# Nanobody variants against Arabidopsis histidine-containing phosphotransfer protein 4

The target was histidine-containing phosphotransfer protein 4 from Arabidopsis thaliana.

Target sequence: MTNIGKCMQGYLDEQFMELEELQDDANPNFVEEVSALYFKDSARLINNIDQALERGSFDFNRLDSYMHQFKGSSTSIGASKVKAECTTFREYCRAGNAEGCLRTFQQLKKEHSTLRKKLEHYFQASQ

Starting nanobody, numbered sequentially along the chain: EVQLVESGGGLVQPGGSLRLSCAASGFTFERHIFIGWVRRAPGKGEELVAYIFLLLGITDYADSVKGRFTISADISKNTAYLQMNSLRVEDTAVYYCAKGNSPEKGPFDHWGQGTLVTVSS

Backbone model:
């Protein structure tokens, strides 16, 4: 049986396996429920970043603050590809590189959407 | 035995601030738990004021307190906090700390005994 983190083509790391170890008979849907909270919260962060990027001048401190939160929650759930894009985005923020931020954010949204679909399929297959 | 002990309540004027504490014993603040603050005012039902899910650092608040109240936790002290600013008369209630293991709001499985907050001139 393949480890879920390895099976997800690098989208998940060992932190996700730690979440699965917390699931038990008392909380049989724990991992799915935590994942749903993650996607609800990250969708809100994505919307905030979209709005911040649409303004005429970039507030890199605000963008970095949103991305700090996004990276934190992504680390905790083991969303490794999304976390990597958060890291790259923050590097562009520190450099004041607006074009890098915009390009990285588009890739981040793509990786985030792909992860959501992969986890939806994973939870359906596990039931 | 799981116990939650609230402190920090008292009498305060409108516009004032209070910080409530919830010290836990019999368990440690683990990443997978929810800590919430629920209040009961005379003649009214329970209102979930705020909660924090430690694993993801996610917080949420009742609309009635959003922007005025802040929930936090110090894992090393096994304590959660509710910072209440810009207090109003309608915030008068007994405030309970509660814990649960479900990611959804409630049901909470353990409750403290409560601490009274009175906001009055």
């Amino acid at each position: 049986m393949t480890n879920i983190g390895k099976c997800m083509q690098g989208y998940l790391d060992e932190q996700f396996m730690e979440l699965e170890e917390l699931q038990d008979d008392a909380n049989p849907n724990f991992v799915e429920e935590v994942s749903a909270l993650y996607f609800k919260d990250s969708a809100r962060l994505i919307n905030n970043i979209d709005q911040a990027l649409e303004r005429g001048s970039f507030d890199f401190n605000r963008l970095d603050s949103y991305m700090h939160q996004f990276k934190g929650s992504s680390t905790s759930i083991g969303a490794s590809k999304v976390k990597a894009e958060c890291t790259t985005f923050r590097e562009y923020c520190r450099a004041g590189n607006a074009e890098g931020c915009l390009r990285t954010f588009q890739q981040l949204k793509k990786e985030h959407s792909t992860l959501r679909k992969k986890l939806e399929h994973y939870f359906q297959a596990s039931q | 035995e799981v116990q939650l002990v609230e402190s920090g309540g008292g009498l305060v004027q409108p516009g004032g601030s209070l910080r409530l504490s919830c010290a836990a014993s019999g368990f440690t603040f683990e990443r997978h738990i929810f800590i919430g603050w629920v209040r009961r005012a005379p003649g009214k039902g329970e209102e979930l004021v705020a909660y924090i899910f430690l694993l993801l650092g996610i917080t949420d608040y009742a609309d009635s307190v959003k922007g005025r109240f802040t929930i936090s936790a110090d894992i090393s002290k096994n304590t959660a906090y509710l910072q209440m600013n810009s207090l109003r008369v309608e915030d008068t209630a007994v405030y309970y700390c509660a814990k649960g293991n479900s990611p959804e709001k409630g049901p909470f499985d353990h409750w403290g005994q409560g601490t009274l907050v009175t906001v009055s001139s």

All structures and binding outcomes here were computed rather than measured.

## Design 1: L56F

Predicted affinity following L56F turned out lower. In the parent, the best design so far, Leu56 of CDR2 lay against the target's helical residues Val34, Leu37 and Tyr38. With phenylalanine, the binder could not be placed reliably. Both side chains are hydrophobic, so the larger, rigid ring was probably a poor steric fit. Leu56 stayed.

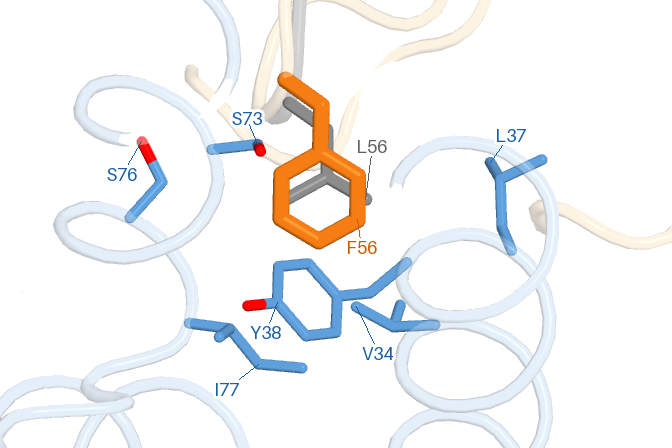
L56F is shown with the old side chain in gray, the new one in orange, and target Val34, Leu37, Tyr38, Ser73, Ser76 and Ile77 in blue. Here and below, any dashes link polar atoms that lie close in one sampled model; some don't hold up in repeat predictions, and the text doesn't count them.

## Design 2: P103F

The prediction for P103F was affinity-neutral. Phenylalanine kept this CDR3 proline's contacts with target Phe30, Glu33 and Val34, and also reached Leu37. Elsewhere, binder Arg31 gained a salt bridge to target Glu18, the CDR2 leucines gained packing, and binder Glu104 no longer sat close to target Glu33. These changes did not explain the lack of improvement, and Pro103 was retained.

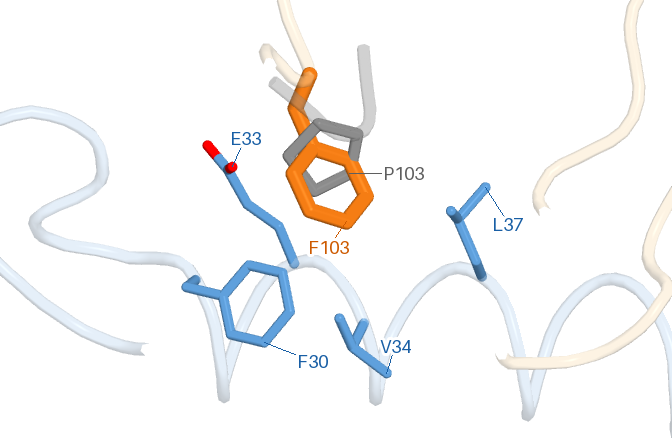
P103F is shown with target Phe30, Glu33, Val34 and Leu37.

## Design 3: R31Q

The R31Q form was predicted to grip the target slightly less tightly. Arg31 in CDR1 had formed a hydrogen bond to target Gln15, whereas the variant had no dependable bound structure. Glutamine can also donate hydrogen bonds, so arginine's reach or charge may have been what mattered. The parent was kept.

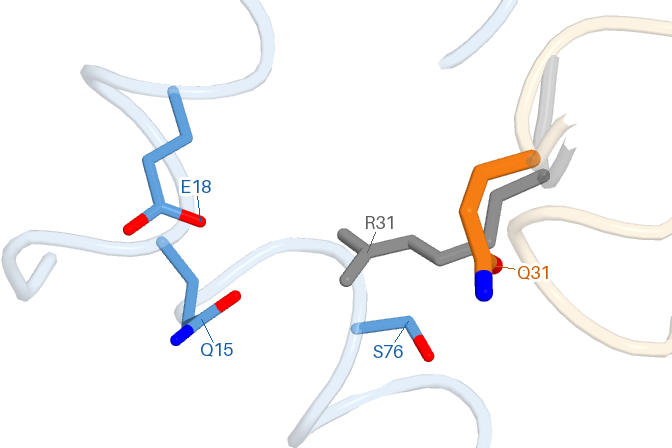
R31Q is shown with target Gln15, Glu18 and Ser76.

## Design 4: H32R and E104K

The modelled affinity conferred by H32R with E104K roughly equalled that of the parent. His32 in CDR1 had rested on target Leu22 and Phe30, while arginine kept only Leu22. In CDR3, lysine removed a negative charge near target Glu33 but only grazed that residue. Binder Leu55 also lost contact with target Leu19. Reduced packing may have offset any electrostatic benefit, and neither substitution was kept.

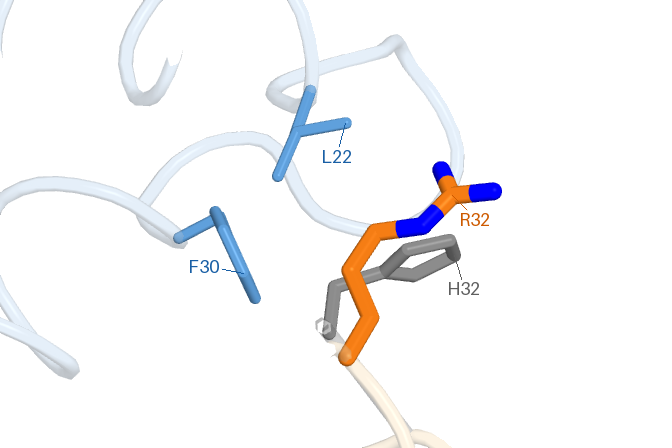
H32R is shown with target Leu22 and Phe30.

## Design 5: H32D

Computed affinity fell after H32D. Histidine's ring had covered target Leu22 and Phe30, but with aspartate the binding arrangement was uncertain. A short, charged side chain is costly to bury against hydrophobic residues, and the target's nearby Asp24 may also have repelled it. The starting design remained the parent.

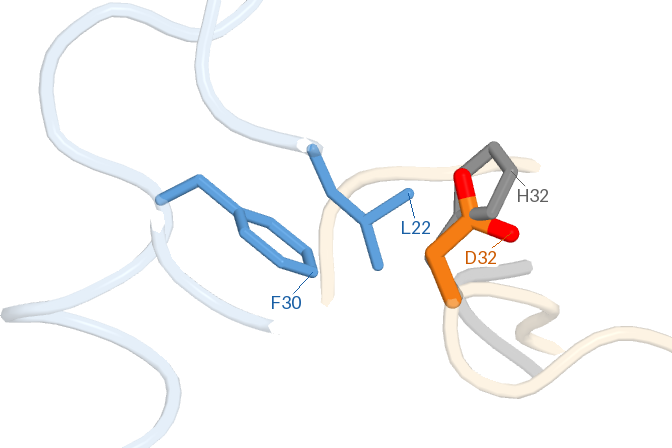
H32D is shown with target Leu22 and Phe30.

## Design 6: H32R and F34S

Together, H32R and F34S were predicted to enhance affinity. Arg32 preserved histidine's contact with target Phe30, exchanged packing against Leu22 for a hydrogen bond to its backbone, and formed a salt bridge with Asp24 in a target loop. Binder Arg31 also paired with target Glu18. Further along CDR1, Phe34 had only brushed target Leu37, and serine made no lasting contact.

The arginines appeared to complement an acidic patch. However, H32R had made no such bridge alongside E104K, so removing the bulky phenylalanine may have helped the loop settle. Neither substitution could take sole credit, and both were carried into the new parent.

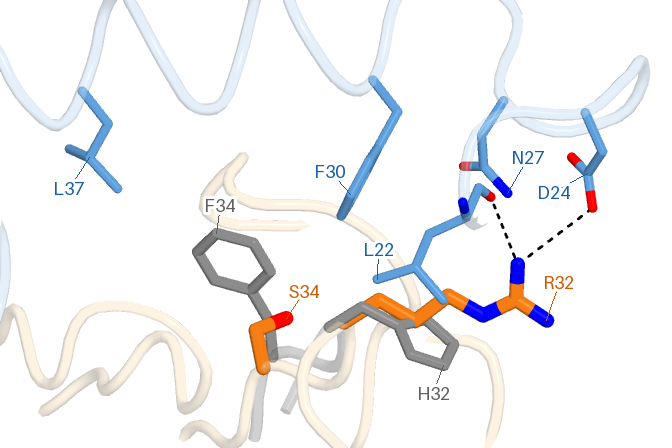
H32R and F34S are shown with target Leu22, Asp24, Asn27, Phe30 and Leu37.

## Design 7: E104Y

The E104Y binder was expected to hold the target less tightly. Tyrosine replaced the like-charge approach to target Glu33 with a hydrogen bond and packing, and binder Arg31 gained a hydrogen bond to target Gln15. However, binder Pro103 lost contact with target Val34. Accommodating the ring may have disturbed its neighbor's more valuable hydrophobic contact. Glu104 stayed.

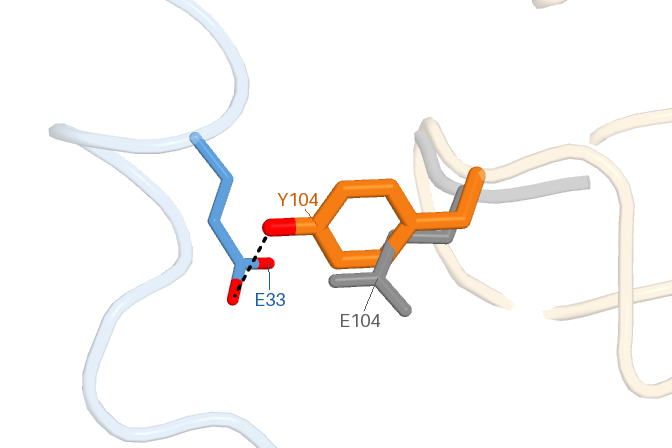
E104Y is shown with target Glu33.

## Design 8: R31L and R32N

Predicted affinity with R31L and R32N trailed that of the parent. The CDR1 salt bridges to target Glu18 and Asp24 disappeared, as did the hydrogen bond to the Leu22 backbone. Leu31 found no consistent partner, and Asn32 retained only target Phe30. Binder Lys105 also came near the similarly charged target Lys40. Lost charge pairing was the likely cause, although the cost could not be divided between the substitutions. Both arginines were kept.

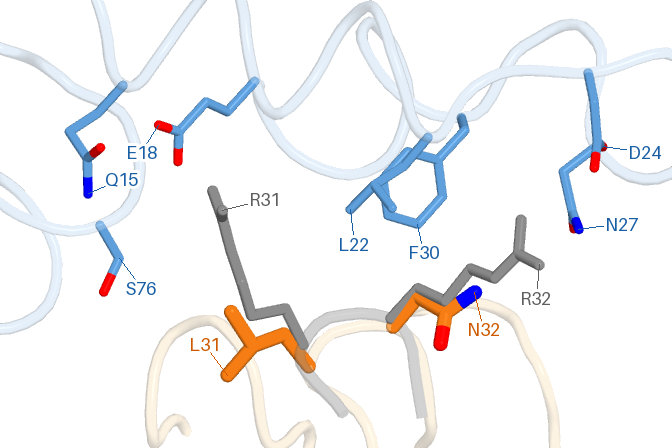
R31L and R32N are shown with target Gln15, Glu18, Leu22, Asp24, Asn27, Phe30 and Ser76.

## Design 9: I58V

Modelled affinity following I58V came out slightly higher. At this CDR2 position, isoleucine and valine both lay against target Leu37 and Asp41, so the contacts did not explain the gain. Valine keeps the beta branch with one carbon fewer and perhaps fitted a little more easily. This design became the parent.

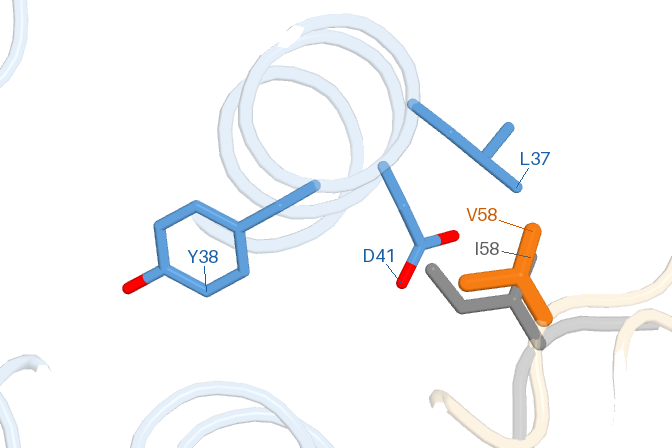
I58V is shown with target Leu37, Tyr38 and Asp41.

## Design 10: S102N

S102N was computed to be essentially neutral for affinity. Ser102 in CDR3 had skimmed target Asn27 and Glu33, and the longer asparagine formed a hydrogen bond to Asn27. Such a bond at an interface's edge may do little more than replace one to water. The substitution was not adopted.

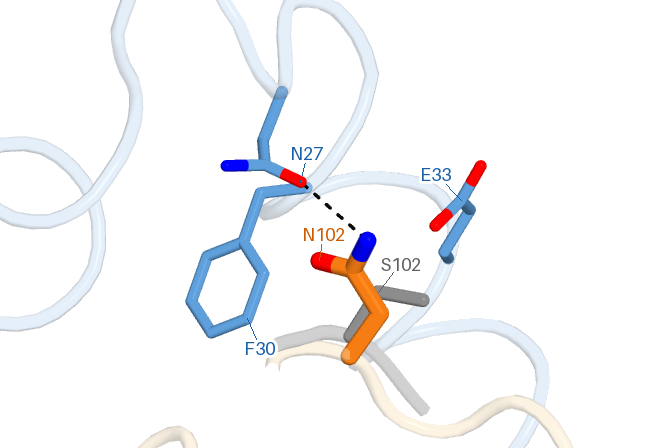
S102N is shown with target Asn27, Phe30 and Glu33.

## Design 11: K105W

The K105W form had a weaker predicted grip on the target. Neither lysine nor tryptophan at this CDR3 position engaged the target consistently. Binder Arg31 gained packing against target Leu22, and binder Asp60 a salt bridge to target Lys40, while binder Leu56 lost the parent's contact with target Ser73. The penalty was probably indirect, perhaps arising from altered loop shape or lost positive charge. Lys105 remained.

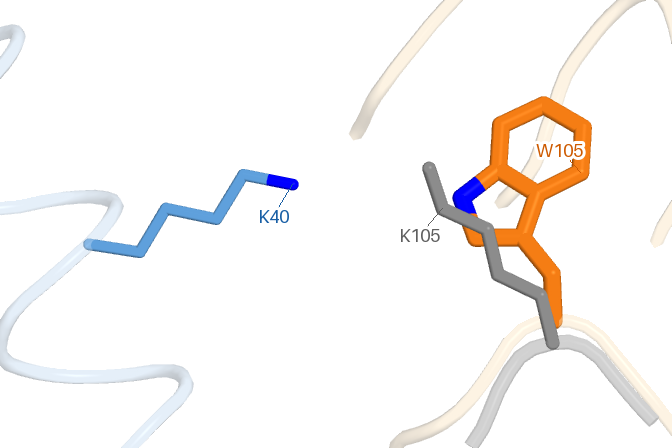
K105W is shown with target Lys40.

## Design 12: L56F

The computed affinity conferred by L56F, now on the updated parent, fell far below that parent's. Leu56 had nestled among target Val34, Leu37, Tyr38 and Ser73, and phenylalanine again left the complex without a trustworthy model. A loss in both backgrounds strengthened the inference that this site had room for leucine but not for the ring. The parent was unchanged.

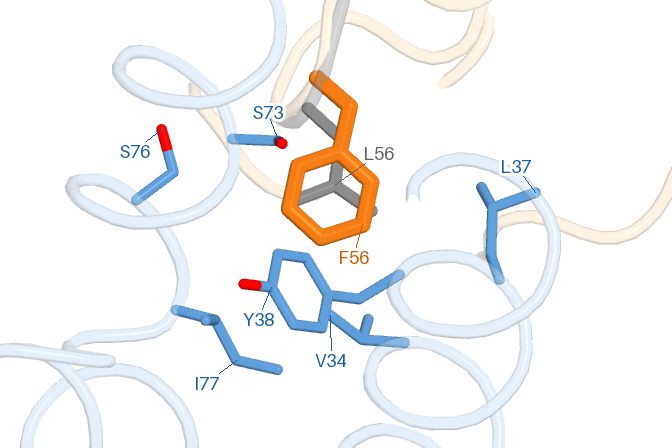
L56F is shown with target Val34, Leu37, Tyr38, Ser73, Ser76 and Ile77.

## Design 13: E30S and V58I

Predicted affinity after E30S and V58I was probably lower. Position 30 in CDR1 had no persistent target contact as glutamate or serine. Ile58 met target Leu37 and Asp41 just as valine had, but binder Leu56 lost touch with target Ser73. This agreed with the earlier slight preference for valine, although E30S could have contributed. Neither substitution went forward.

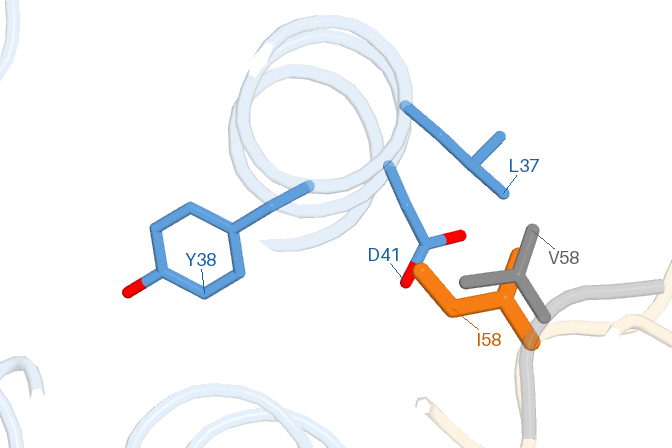
V58I is shown with target Leu37, Tyr38 and Asp41.

## Design 14: N101Y

N101Y registered as affinity-neutral in the predictions. Like asparagine, tyrosine at this CDR3 position made only glancing contact with target Asn27 and Phe30, although binder Ser102 gained a hydrogen bond to target Glu33. The ring apparently found little surface to bury, and Asn101 was kept.

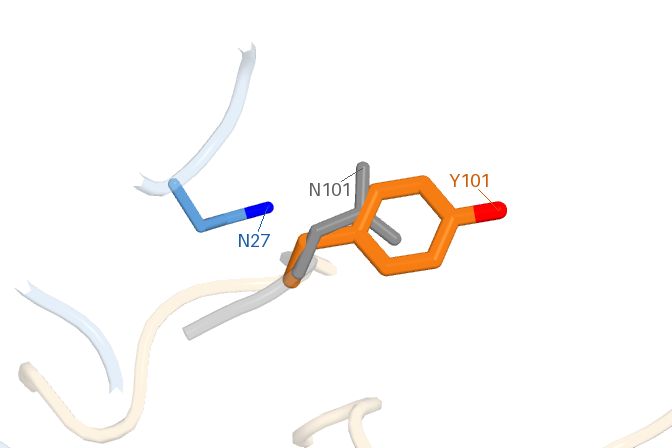
N101Y is shown with target Asn27.

## Design 15: E104D

The E104D form was modelled to grip the target about as tightly as the parent. Aspartate shortened the side chain but left its negative charge near target Glu33, so any repulsion presumably persisted. Binder Ser102 gained a hydrogen bond to that glutamate, while binder Leu56 lost contact with target Ser73. Glu104 was retained.

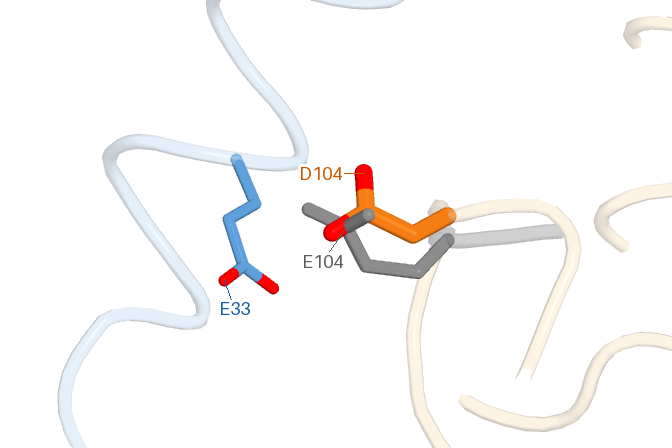
E104D is shown with target Glu33.

## Design 16: N101H and K105E

The affinity expected from N101H with K105E trailed the parent's. His101 touched target Asn27 and Phe30 as lightly as asparagine had, and position 105 still lacked a stable partner. Binder Arg32 gained a hydrogen bond to target Asn27, and binder Glu104 was no longer close to target Glu33, neither of which explained the decline. As with K105W, losing lysine may have mattered, but its effect was not isolated here. Both substitutions were dropped.

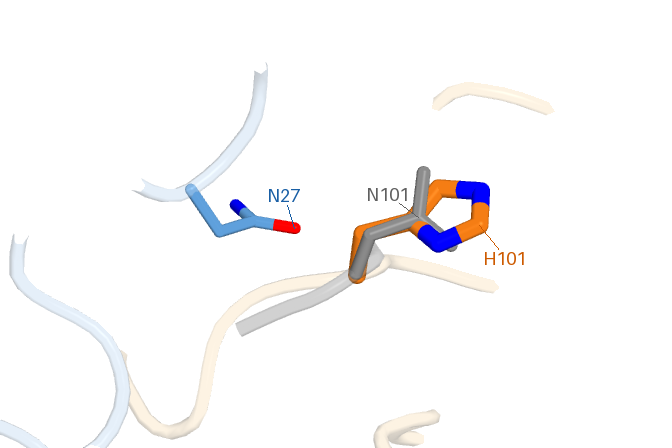
N101H is shown with target Asn27.

## Design 17: S102T

Computed affinity following S102T was effectively unchanged. Threonine kept the hydroxyl and added a methyl group, yet approached target Asn27 and Glu33 as loosely as serine had. Taken with S102N, this suggested a peripheral position tolerant of small polar residues. Ser102 stayed.

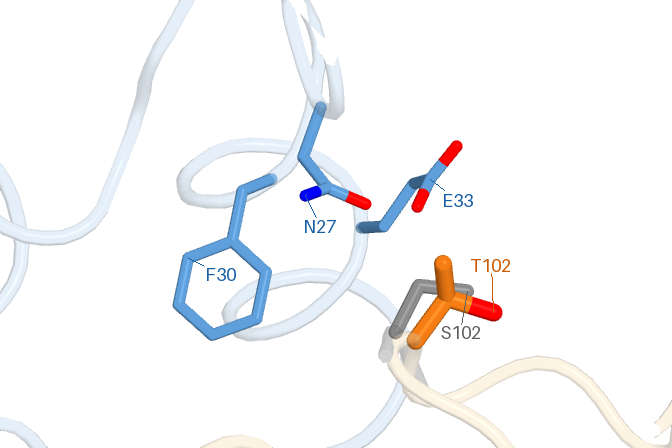
S102T is shown with target Asn27, Phe30 and Glu33.

## Design 18: I33N

The prediction for I33N was affinity-enhancing. Neither isoleucine nor asparagine at this CDR1 position maintained contact with the target, so direct interactions offered no explanation. The polar side chain may have favored a loop conformation that presented binder Arg31 and Arg32 well. The substitution was kept.

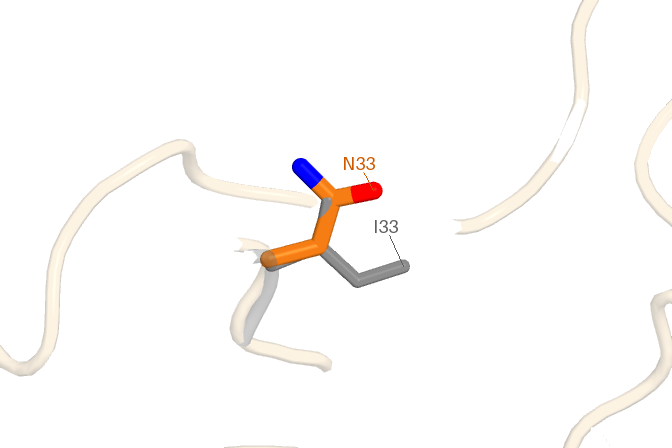
I33N is shown with no target residue near enough to be drawn.

## The best design and what the target favored

Design 18 ranked highest. It combined H32R, I33N, F34S and I58V, had a confidently modelled interface, and was predicted to bind far better than the starting nanobody.

Final sequence: EVQLVESGGGLVQPGGSLRLSCAASGFTFERRNSIGWVRRAPGKGEELVAYIFLLLGVTDYADSVKGRFTISADISKNTAYLQMNSLRVEDTAVYYCAKGNSPEKGPFDHWGQGTLVTVSS

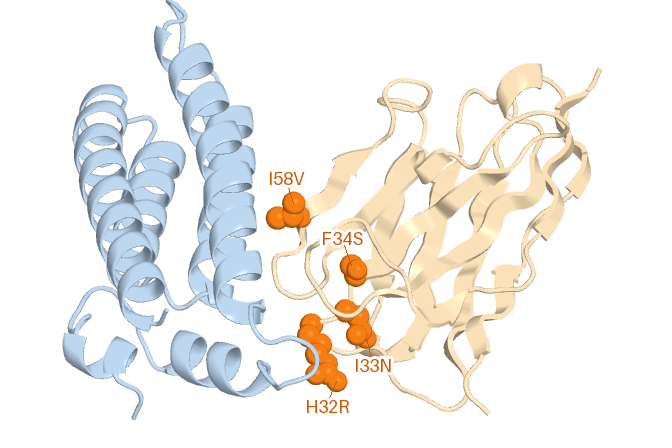
The whole final complex is shown with the target in pale blue, the binder in pale orange, and side chains that differ from the start as orange spheres.

The predictions favored a closely fitted hydrophobic center on the target helix bearing Phe30, Val34, Leu37 and Tyr38. Binder Phe53, Leu56, Val58 and Pro103 covered this surface, while Leu55 made a backbone hydrogen bond to target Ser76. Position 56 preferred leucine to phenylalanine, position 58 slightly preferred valine to isoleucine, and position 103 accepted either proline or phenylalanine.

In CDR1, they favored long, positive side chains, with Arg31 and Arg32 reaching target Glu18 and Asp24. Small polar residues followed at binder positions 33 and 34, although Ser34 was assessed only together with Arg32.

Single substitutions at binder positions 101 and 102 brought no predicted gain, even with added hydrogen bonds, and no design that altered Glu104 improved on its parent. The changes to avoid, on these predictions, were phenylalanine at 56, aspartate at 32, tyrosine at 104, removal of the CDR1 arginines and, more tentatively, replacement of Lys105.